# Designing a nanobody against exodeoxyribonuclease 7 small subunit

The target is exodeoxyribonuclease 7 small subunit: MPKPSQSSPPASSDPNADVAALGYEEARDELVTVVARLEAGAATLEESLALWERGEALATRCQEWLDGARERLSAVRDTAARTTDTTDDDEEIR

The starting nanobody, numbered sequentially along its chain: QVQLQESGGGLVQPGGSLRLSCIASGRMIEAPMHGWFRQVPGKERTFVSGIATWTYAPYYVNSVKGRFTISRDRAKNTVYLQMNSLKPEDTAVYYCAAREKDAATMYWGQGTQVTVSS

Backbone model:
Amino acid sequence: MPKPSQSSPPASSDPNADVAALGYEEARDELVTVVARLEAGAATLEESLALWERGEALATRCQEWLDGARERLSAVRDTAARTTDTTDDDEEIR
Amino acid sequence: QVQLQESGGGLVQPGGSLRLSCIASGRMIEAPMHGWFRQVPGKERTFVSGIATWTYAPYYVNSVKGRFTISRDRAKNTVYLQMNSLKPEDTAVYYCAAREKDAATMYWGQGTQVTVSS
């Protein structure tokens, strides 16, 4: 059987790739939206599975922020030798 | 072999109740996401209810809120769906579903028939 070649343009980049750039509140707020989409009942099976996958990515991102906050809190307690930190994640692309 | 097994379906009159059970085994015992979907002939499976690690609370499709309750008994590795005030439109095959952390694959049970008929 012949298999048709794929001629569609590539889909946009991985829809979860942008999660790495989200702050805690942004990730949390979108996670709330994911749940609301599931509850509305209009999602197809494929959409429901994608929403669960995005929800896991967003939850992981929230956890990364919480873990970073714990590290900062520990560093504040260990005061003295941490004065050379100058770099934040300074991304201009959105 | 079987990682999710449903039971508890049956025939019930409108307004009646059923409780579905889904026993997890193997890797699904610790899956962070468990839920129920249902399928009416000729249509795709649709979401009914779920519990996920990141929501810590159960959630439901709006058409079943107030009537259905999902719960988890960790000692028995079982997820339940208590279905009250059943309506004919709830008639479907109900599937237990689970997903491992970081896995793309959804695991499904074999399904259990629920029929609501006067």

All structures and binding effects here are computed predictions, not laboratory measurements.

## The CDR loops and the target's Trp52

Problem: The binder's Met33 packs on target Trp52 and Glu56, its Trp54 on Gly55, Glu56 and Ala59, and its Met106 on Leu49 and Trp52; its Arg99 grazes Leu49 and Glu53. What follows from changing methionine 33, tryptophan 54 and methionine 106 to alanine, and arginine 99 to tyrosine?

Solution: Predicted binding is greatly reduced, so the starting design remains the parent sequence. No reliable pose emerges, probably because so much packing surface disappears at once.

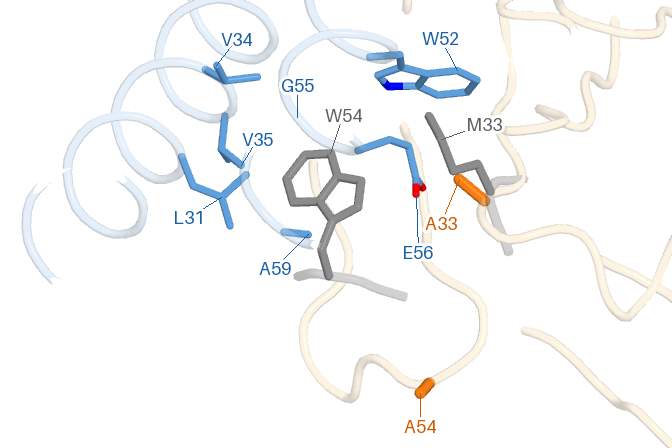
Methionine 33 and tryptophan 54 to alanine, overlaid on the parent's pose near target Trp52, Glu56 and Ala59, with old side chains gray, new ones orange and target residues blue. Here and below, any dashes link polar atoms that lie close in one sampled model; some don't hold up in repeat predictions, and the text doesn't count them.

Problem: The binder's Gly35 skims target Trp52, while its Tyr59 packs on Val35 and Leu38 and hydrogen-bonds to Trp52. How does a variant fare with glycine 35 to arginine, tryptophan 54 to tyrosine, tyrosine 59 to lysine and methionine 106 to leucine?

Solution: It comes out far behind in the prediction, with no dependable pose. Two new charges beside a hydrophobic surface may be responsible, though no substitution is isolated.

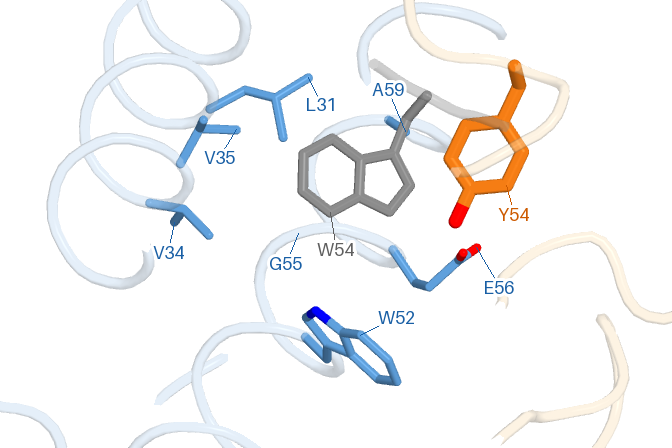
Tryptophan 54 to tyrosine, overlaid on the parent's pose near target Gly55, Glu56 and Ala59.

Problem: What if the binder's only substitutions are methionine 33 and tryptophan 54 to alanine, the residues that both pack on target Glu56?

Solution: Computed binding falls sharply, and the pose is again uncertain. This parent sequence apparently needs at least one of these large side chains.

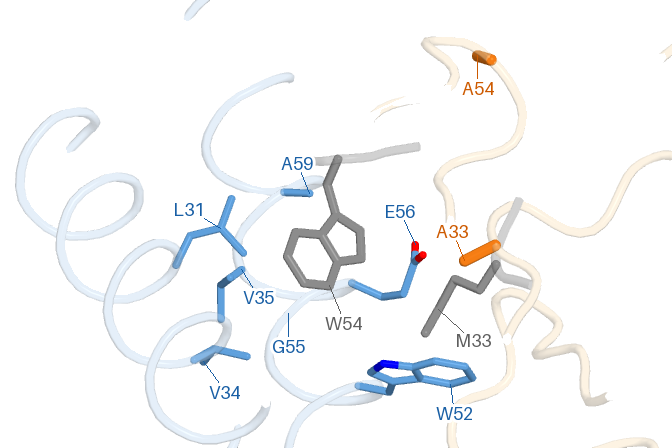
Methionine 33 and tryptophan 54 to alanine, overlaid on the parent's pose near target Trp52, Gly55 and Glu56.

Problem: The binder's Thr53 has no steady contact, and its Met106 lies against target Leu49 and Trp52. What do threonine 53 to serine and methionine 106 to isoleucine do?

Solution: The pair is predicted to improve binding and enters the parent sequence. Ile106 keeps the same partners and Ser53 makes no steady contact, so the contacts leave the gain unexplained.

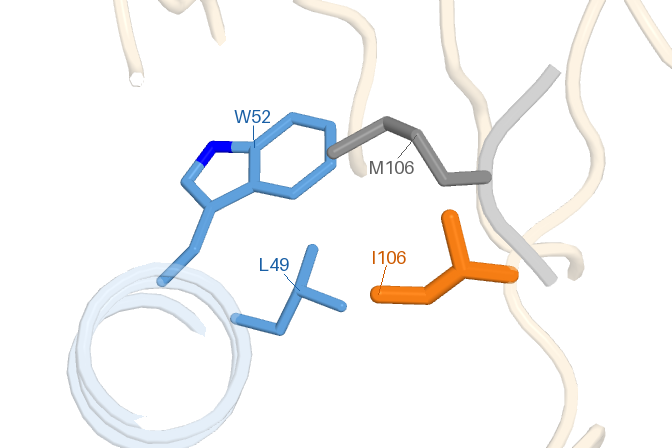
Methionine 106 to isoleucine, beside target Leu49 and Trp52.

Problem: The binder's Ala52, in CDR2, only brushes target Glu56. What is the effect of alanine 52 to phenylalanine?

Solution: Computed binding goes up, and Phe52 is carried forward. Its ring packs on target Leu31, Val35, Leu38, Trp52, Gly55 and Glu56. Glycine has no side chain, so Gly55 likely leaves a hollow in the helix surface that a ring fills better than a methyl group.

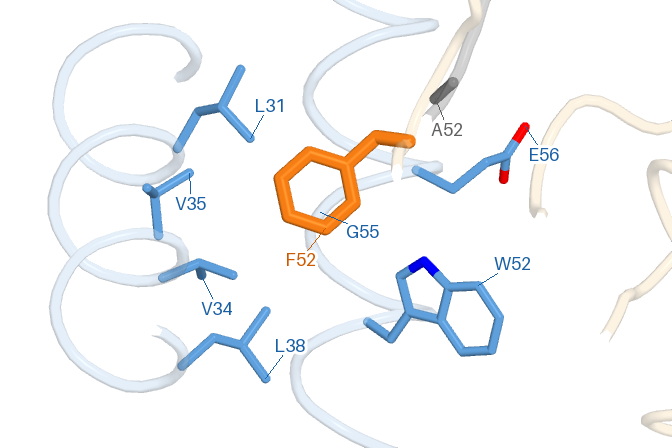
Alanine 52 to phenylalanine, among target Leu31, Val35, Leu38, Trp52 and Gly55.

## CDR2, CDR3 and the helix around Glu56

Problem: The binder's Tyr56 packs on target Ala59 and hydrogen-bonds to its backbone, and its Arg99 now forms a salt bridge with Glu56. What happens with tyrosine 56 to arginine and arginine 99 to isoleucine?

Solution: The variant is predicted to bind much worse and is dropped. Arg56 finds no steady partner, Ile99 packs on target Trp52, and the binder's Glu44 stops packing on Leu45. Losing both polar links may contribute, but the substitutions cannot be separated.

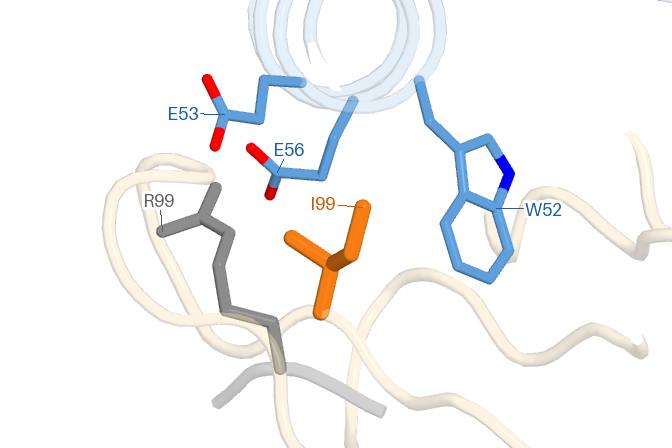
Arginine 99 to isoleucine, near target Trp52, Glu53 and Glu56.

Problem: Does tyrosine 56 to leucine, made alone at the binder's contact with target Ala59, alter the picture?

Solution: Predicted binding is essentially unchanged, and the parent keeps Tyr56. Leu56 hardly reaches Ala59, suggesting that the tyrosine's packing and hydrogen bond add little.

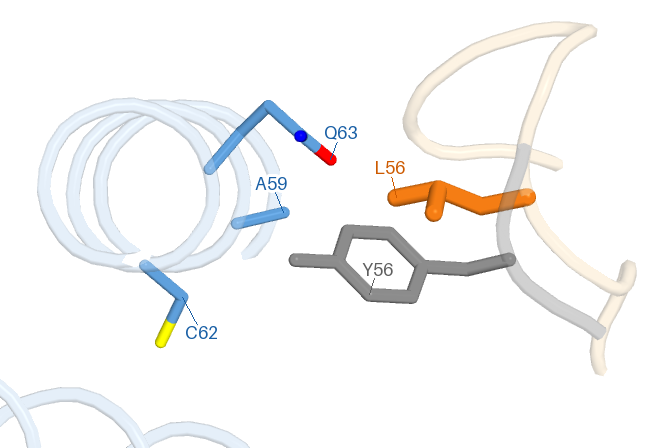
Tyrosine 56 to leucine, near target Ala59, Cys62 and Gln63.

Problem: The binder's Phe52 covers the patch between target Leu31 and Glu56, and its Arg99 pairs with Glu56. What comes of phenylalanine 52 and arginine 99 to serine?

Solution: This is predicted to impair binding severely, and neither is kept. Both serines lack steady contacts and the pose shifts. Given the ring's earlier benefit, its removal probably explains part of the loss.

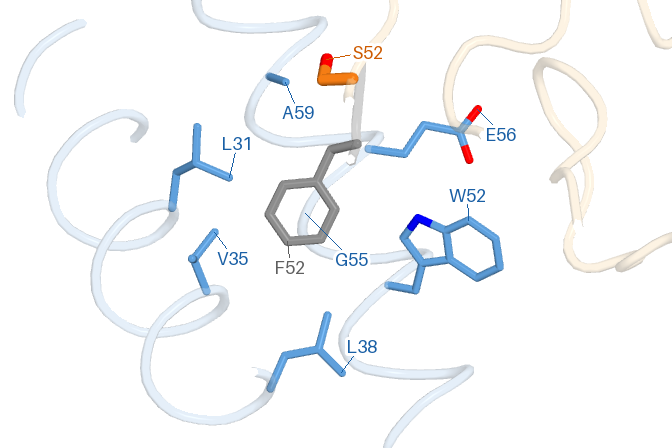
Phenylalanine 52 to serine, facing target Leu31, Val35, Trp52 and Gly55.

## Binder positions facing Trp52 and Leu49

Problem: The binder's Gly35 skims target Trp52, and its Ala97 packs on it. What results from glycine 35 to arginine and alanine 97 to methionine?

Solution: Predicted binding drops steeply, no trustworthy pose is found, and the parent stands. These small residues may provide room for the target's bulky indole ring, which longer side chains would crowd.

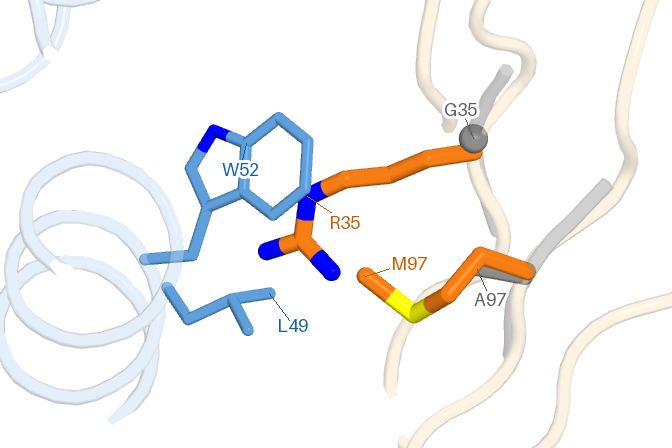
Glycine 35 to arginine and alanine 97 to methionine, near target Leu49 and Trp52.

Problem: The binder's Gly35 lies beside target Trp52, and its Ile106 rests on Leu49. How do glycine 35 to leucine and isoleucine 106 to methionine fare?

Solution: The variant comes out behind in the prediction and is set aside. Met106 still meets Leu49. Leu35 packs on target Trp52, but the binder's Phe37 and Ala97 lose that ring; Phe47 picks it up, and Phe37 gains Ser48. Leucine may displace existing packing, although restoring methionine could also cost something.

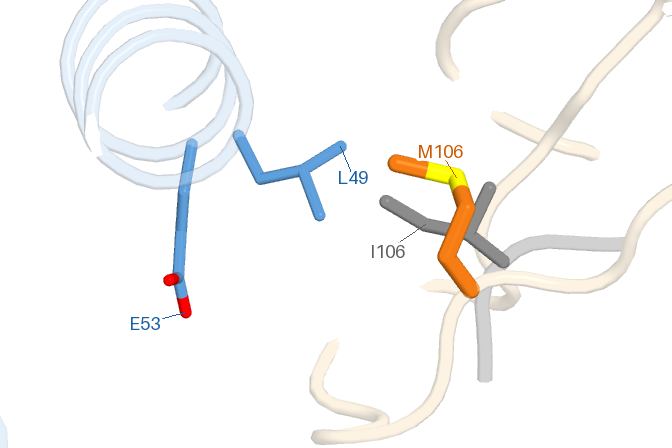
Isoleucine 106 to methionine, near target Leu49 and Glu53.

## The loops along Glu53 to Gln63

Problem: In the current parent, the binder's Met33 packs on target Trp52, Glu53 and Glu56, while its Trp54 has no steady contact. What do methionine 33 and tryptophan 54 to alanine do here?

Solution: Predicted binding is improved, and both alanines join the parent sequence. The pose shifts: Ala33 packs on target Glu56, Ala54 on Thr60 and Gln63, and Arg99 gains Trp52. The same pair was strongly disfavored earlier. Plausibly Phe52 now supplies the anchor, letting smaller neighbors settle against the helix.

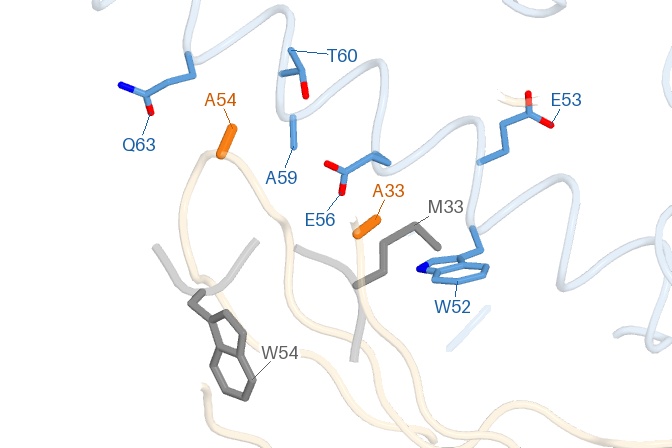
Methionine 33 and tryptophan 54 to alanine, beside target Glu56, Thr60 and Gln63.

Problem: The binder's Ala104 makes no lasting contact. What does alanine 104 to asparagine bring?

Solution: Computed binding stays level, and the substitution is not adopted. Asn104 only grazes target Glu53, probably too lightly to matter.

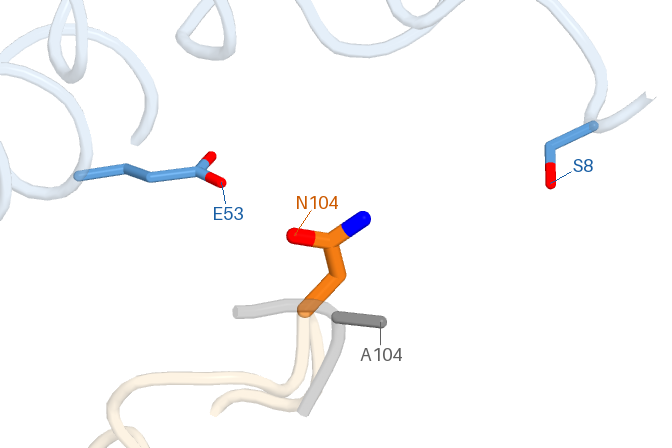
Alanine 104 to asparagine, with target Ser8 and Glu53.

Problem: The binder's Thr55 brushes target Ala59 and Gln63, while its Glu30, Ala57 and Lys101 lack steady contacts. What about glutamate 30 to serine, with threonine 55, alanine 57 and lysine 101 to leucine?

Solution: The prediction is about even, so the parent is retained. Leu55 packs on target Ala59 and Gln63, Leu101 packs on Thr60, Leu57 skims Leu31, and Ser30 stays free. Extra contacts evidently need not improve predicted binding.

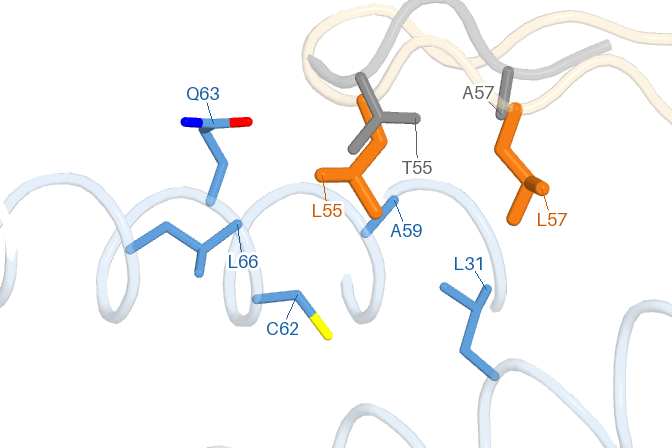
Threonine 55 and alanine 57 to leucine, near target Leu31, Ala59 and Gln63.

Problem: The binder's Arg99 packs on target Trp52 and Glu53, forming a salt bridge with the latter, and its Ala103 grazes Glu53. What follows from arginine 99 to glutamate and alanine 103 to isoleucine?

Solution: Predicted binding hardly moves, and neither is kept. Ile103 has no steady contact, and Glu99 packs on target Glu53 and Glu56 despite their like charge. New packing of the binder's Phe52 on Trp52, Ala54 on Ala59 and Tyr59 on Glu39 may compensate. The salt bridge seems dispensable in this parent.

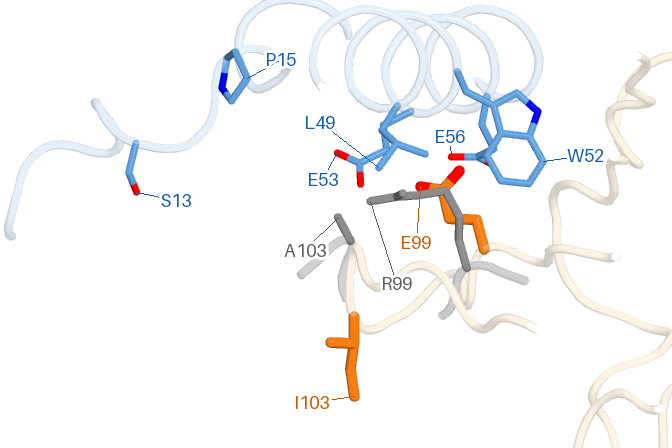
Arginine 99 to glutamate and alanine 103 to isoleucine, near target Trp52, Glu53 and Glu56.

Problem: The binder's Tyr56 now has no steady partner. What is the effect of tyrosine 56 to glycine?

Solution: The variant ties with the parent in the prediction, and Tyr56 stays. Gly56 makes no steady contact either, consistent with this side chain contributing little.

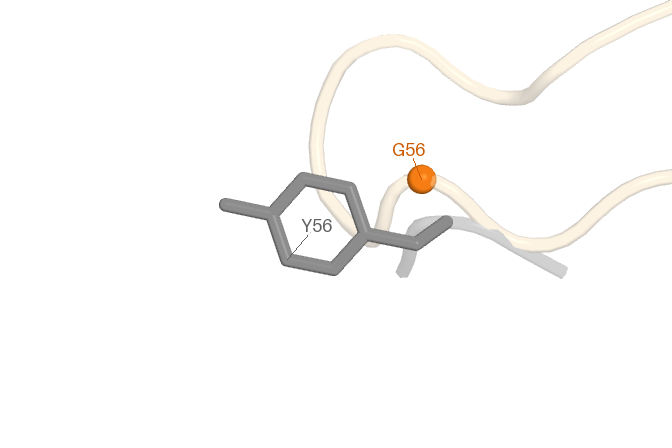
Tyrosine 56 to glycine, with no target residue close enough to draw.

Problem: The binder's Phe52 packs on target Leu31, Val35, Gly55, Glu56 and Ala59, and its Thr55 brushes Ala59 and Gln63. How does a variant with phenylalanine 52 to arginine and threonine 55 to alanine compare?

Solution: It is predicted to bind far worse and is discarded. Arg52 only skims the patch, and Ala55 has no steady contact. Target Glu56 gains the binder's Pro32 but loses packing from Ala33 and hydrogen bonds from Ser53. A flexible, charged side chain probably suits this largely nonpolar hollow poorly.

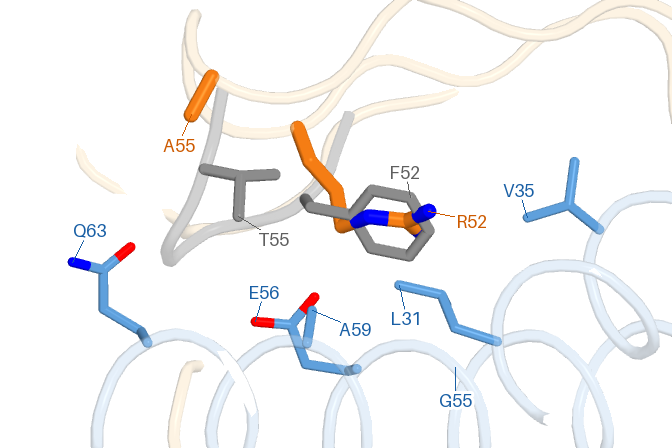
Phenylalanine 52 to arginine and threonine 55 to alanine, near target Leu31, Val35, Glu56 and Ala59.

Problem: The binder's Thr55 lightly meets target Ala59 and Gln63, its Arg99 engages Trp52 and Glu53, and its Pro58 and Thr105 have no steady contacts. What do threonine 55 to leucine, proline 58 to threonine, arginine 99 to tyrosine and threonine 105 to arginine do together?

Solution: They come out ahead in the prediction, and all pass into the parent sequence. Leu55 packs on target Ala59, Cys62 and Gln63, with a backbone hydrogen bond to Gln63. Tyr99 packs on Trp52, Glu53 and Glu56, while Thr58 and Arg105 stay free. Among other adjustments, the binder's Phe52 trades target Val35 for Trp52, and Ser53 loses its hydrogen bonds to Glu56. Broader packing may explain the gain, but no substitution earns sole credit: Leu55 and Tyr99 each appeared earlier in variants that brought none.

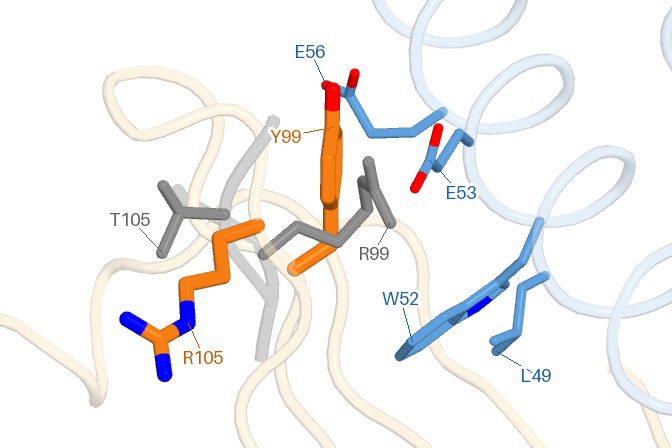
Arginine 99 to tyrosine and threonine 105 to arginine, near target Trp52, Glu53 and Glu56.

Problem: The binder's Ala57 has no steady contact, and its Lys101 now forms a salt bridge with target Glu56. What happens with alanine 57 to isoleucine and lysine 101 to leucine?

Solution: Computed binding is about the same, leaving the parent as it is. Ile57 grazes target Leu31, Leu101 grazes Glu56, and Ala54 loses Thr60. This salt bridge also appears to add little, perhaps because water competes for the charges.

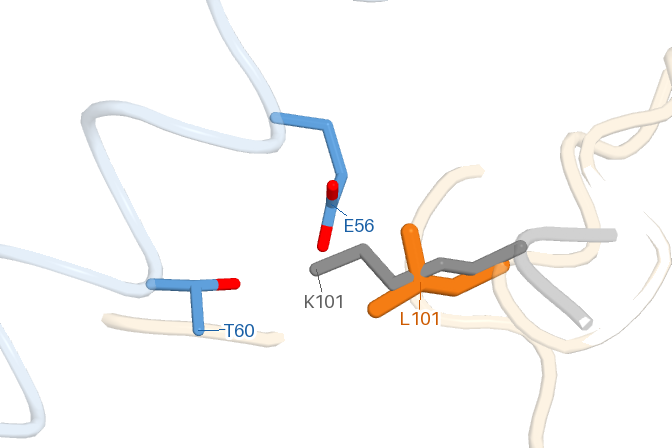
Lysine 101 to leucine, near target Glu56 and Thr60.

Problem: The binder's Phe52 packs on target Leu31, Trp52, Gly55, Glu56 and Ala59, and its Leu55 on Ala59, Cys62 and Gln63. What results from phenylalanine 52 to lysine and leucine 55 to asparagine?

Solution: Computed binding goes down sharply, with no reliable pose, and the variant is rejected. Both substitutions replace hydrophobic packing with polar groups that are likely costly to bury.

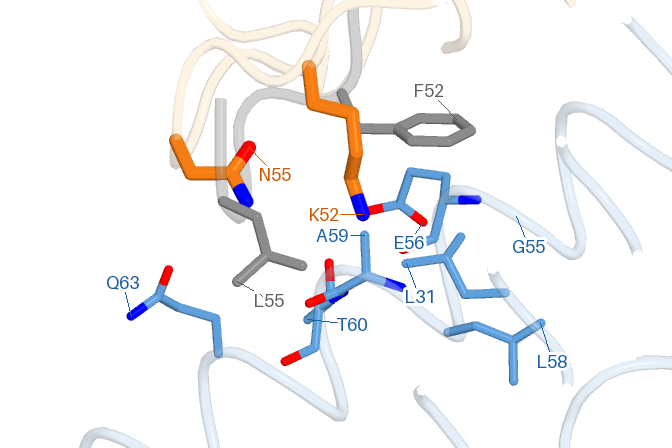
Phenylalanine 52 to lysine and leucine 55 to asparagine, overlaid on the parent's pose near target Leu31, Gly55, Ala59 and Gln63.

## The whole interface

The best design carries Ala33, Phe52, Ser53, Ala54, Leu55, Thr58, Tyr99, Arg105 and Ile106. It is predicted to bind far better than the starting nanobody, with a confidently modelled interface.

Its sequence: QVQLQESGGGLVQPGGSLRLSCIASGRMIEAPAHGWFRQVPGKERTFVSGIFSALYATYYVNSVKGRFTISRDRAKNTVYLQMNSLKPEDTAVYYCAAYEKDAARIYWGQGTQVTVSS

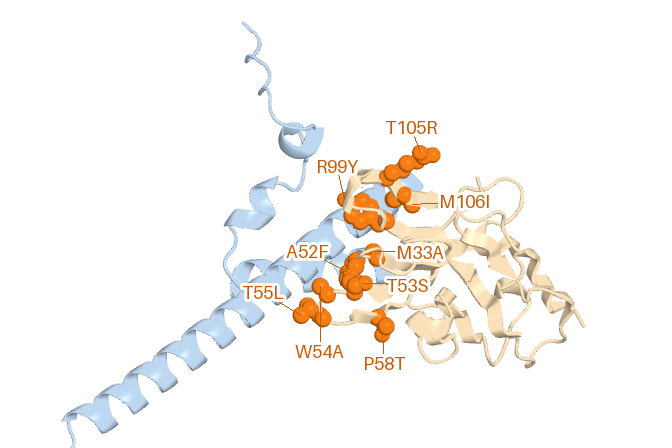
The final complex, with the target pale blue, the binder pale orange and side chains that differ from the start as orange spheres.

The predictions favor broad, mostly hydrophobic packing on the target's helices. The clearest preference is phenylalanine at binder position 52, over target Leu31, Trp52, Gly55 and Ala59. With that ring present, alanines at binder positions 33 and 54 are favored as a pair. Leu55 against target Ala59 to Gln63, Tyr99 across Trp52 to Glu56, and Ile106 on Leu49 and Trp52 also fit, though each arrived with other substitutions.

Retained binder residues complete the interface. Phe37 and Trp108 cover target Leu45 and Leu49, Phe47 and Tyr59 cover Leu38, and Tyr59 hydrogen-bonds to Trp52. Tyr60, Asn62 and Lys65 make polar contacts with target Glu39. None of these was tested alone.

Added bulk at binder positions 35 and 97, beside the target's Trp52, and polar or charged replacements for the binder's Phe52 are best avoided, as every variant containing them loses predicted binding. Salt bridges to target Glu53 and Glu56 appear negotiable in the later designs, and the predictions give little reward for extra hydrophobic bulk at binder positions 57, 101 and 103.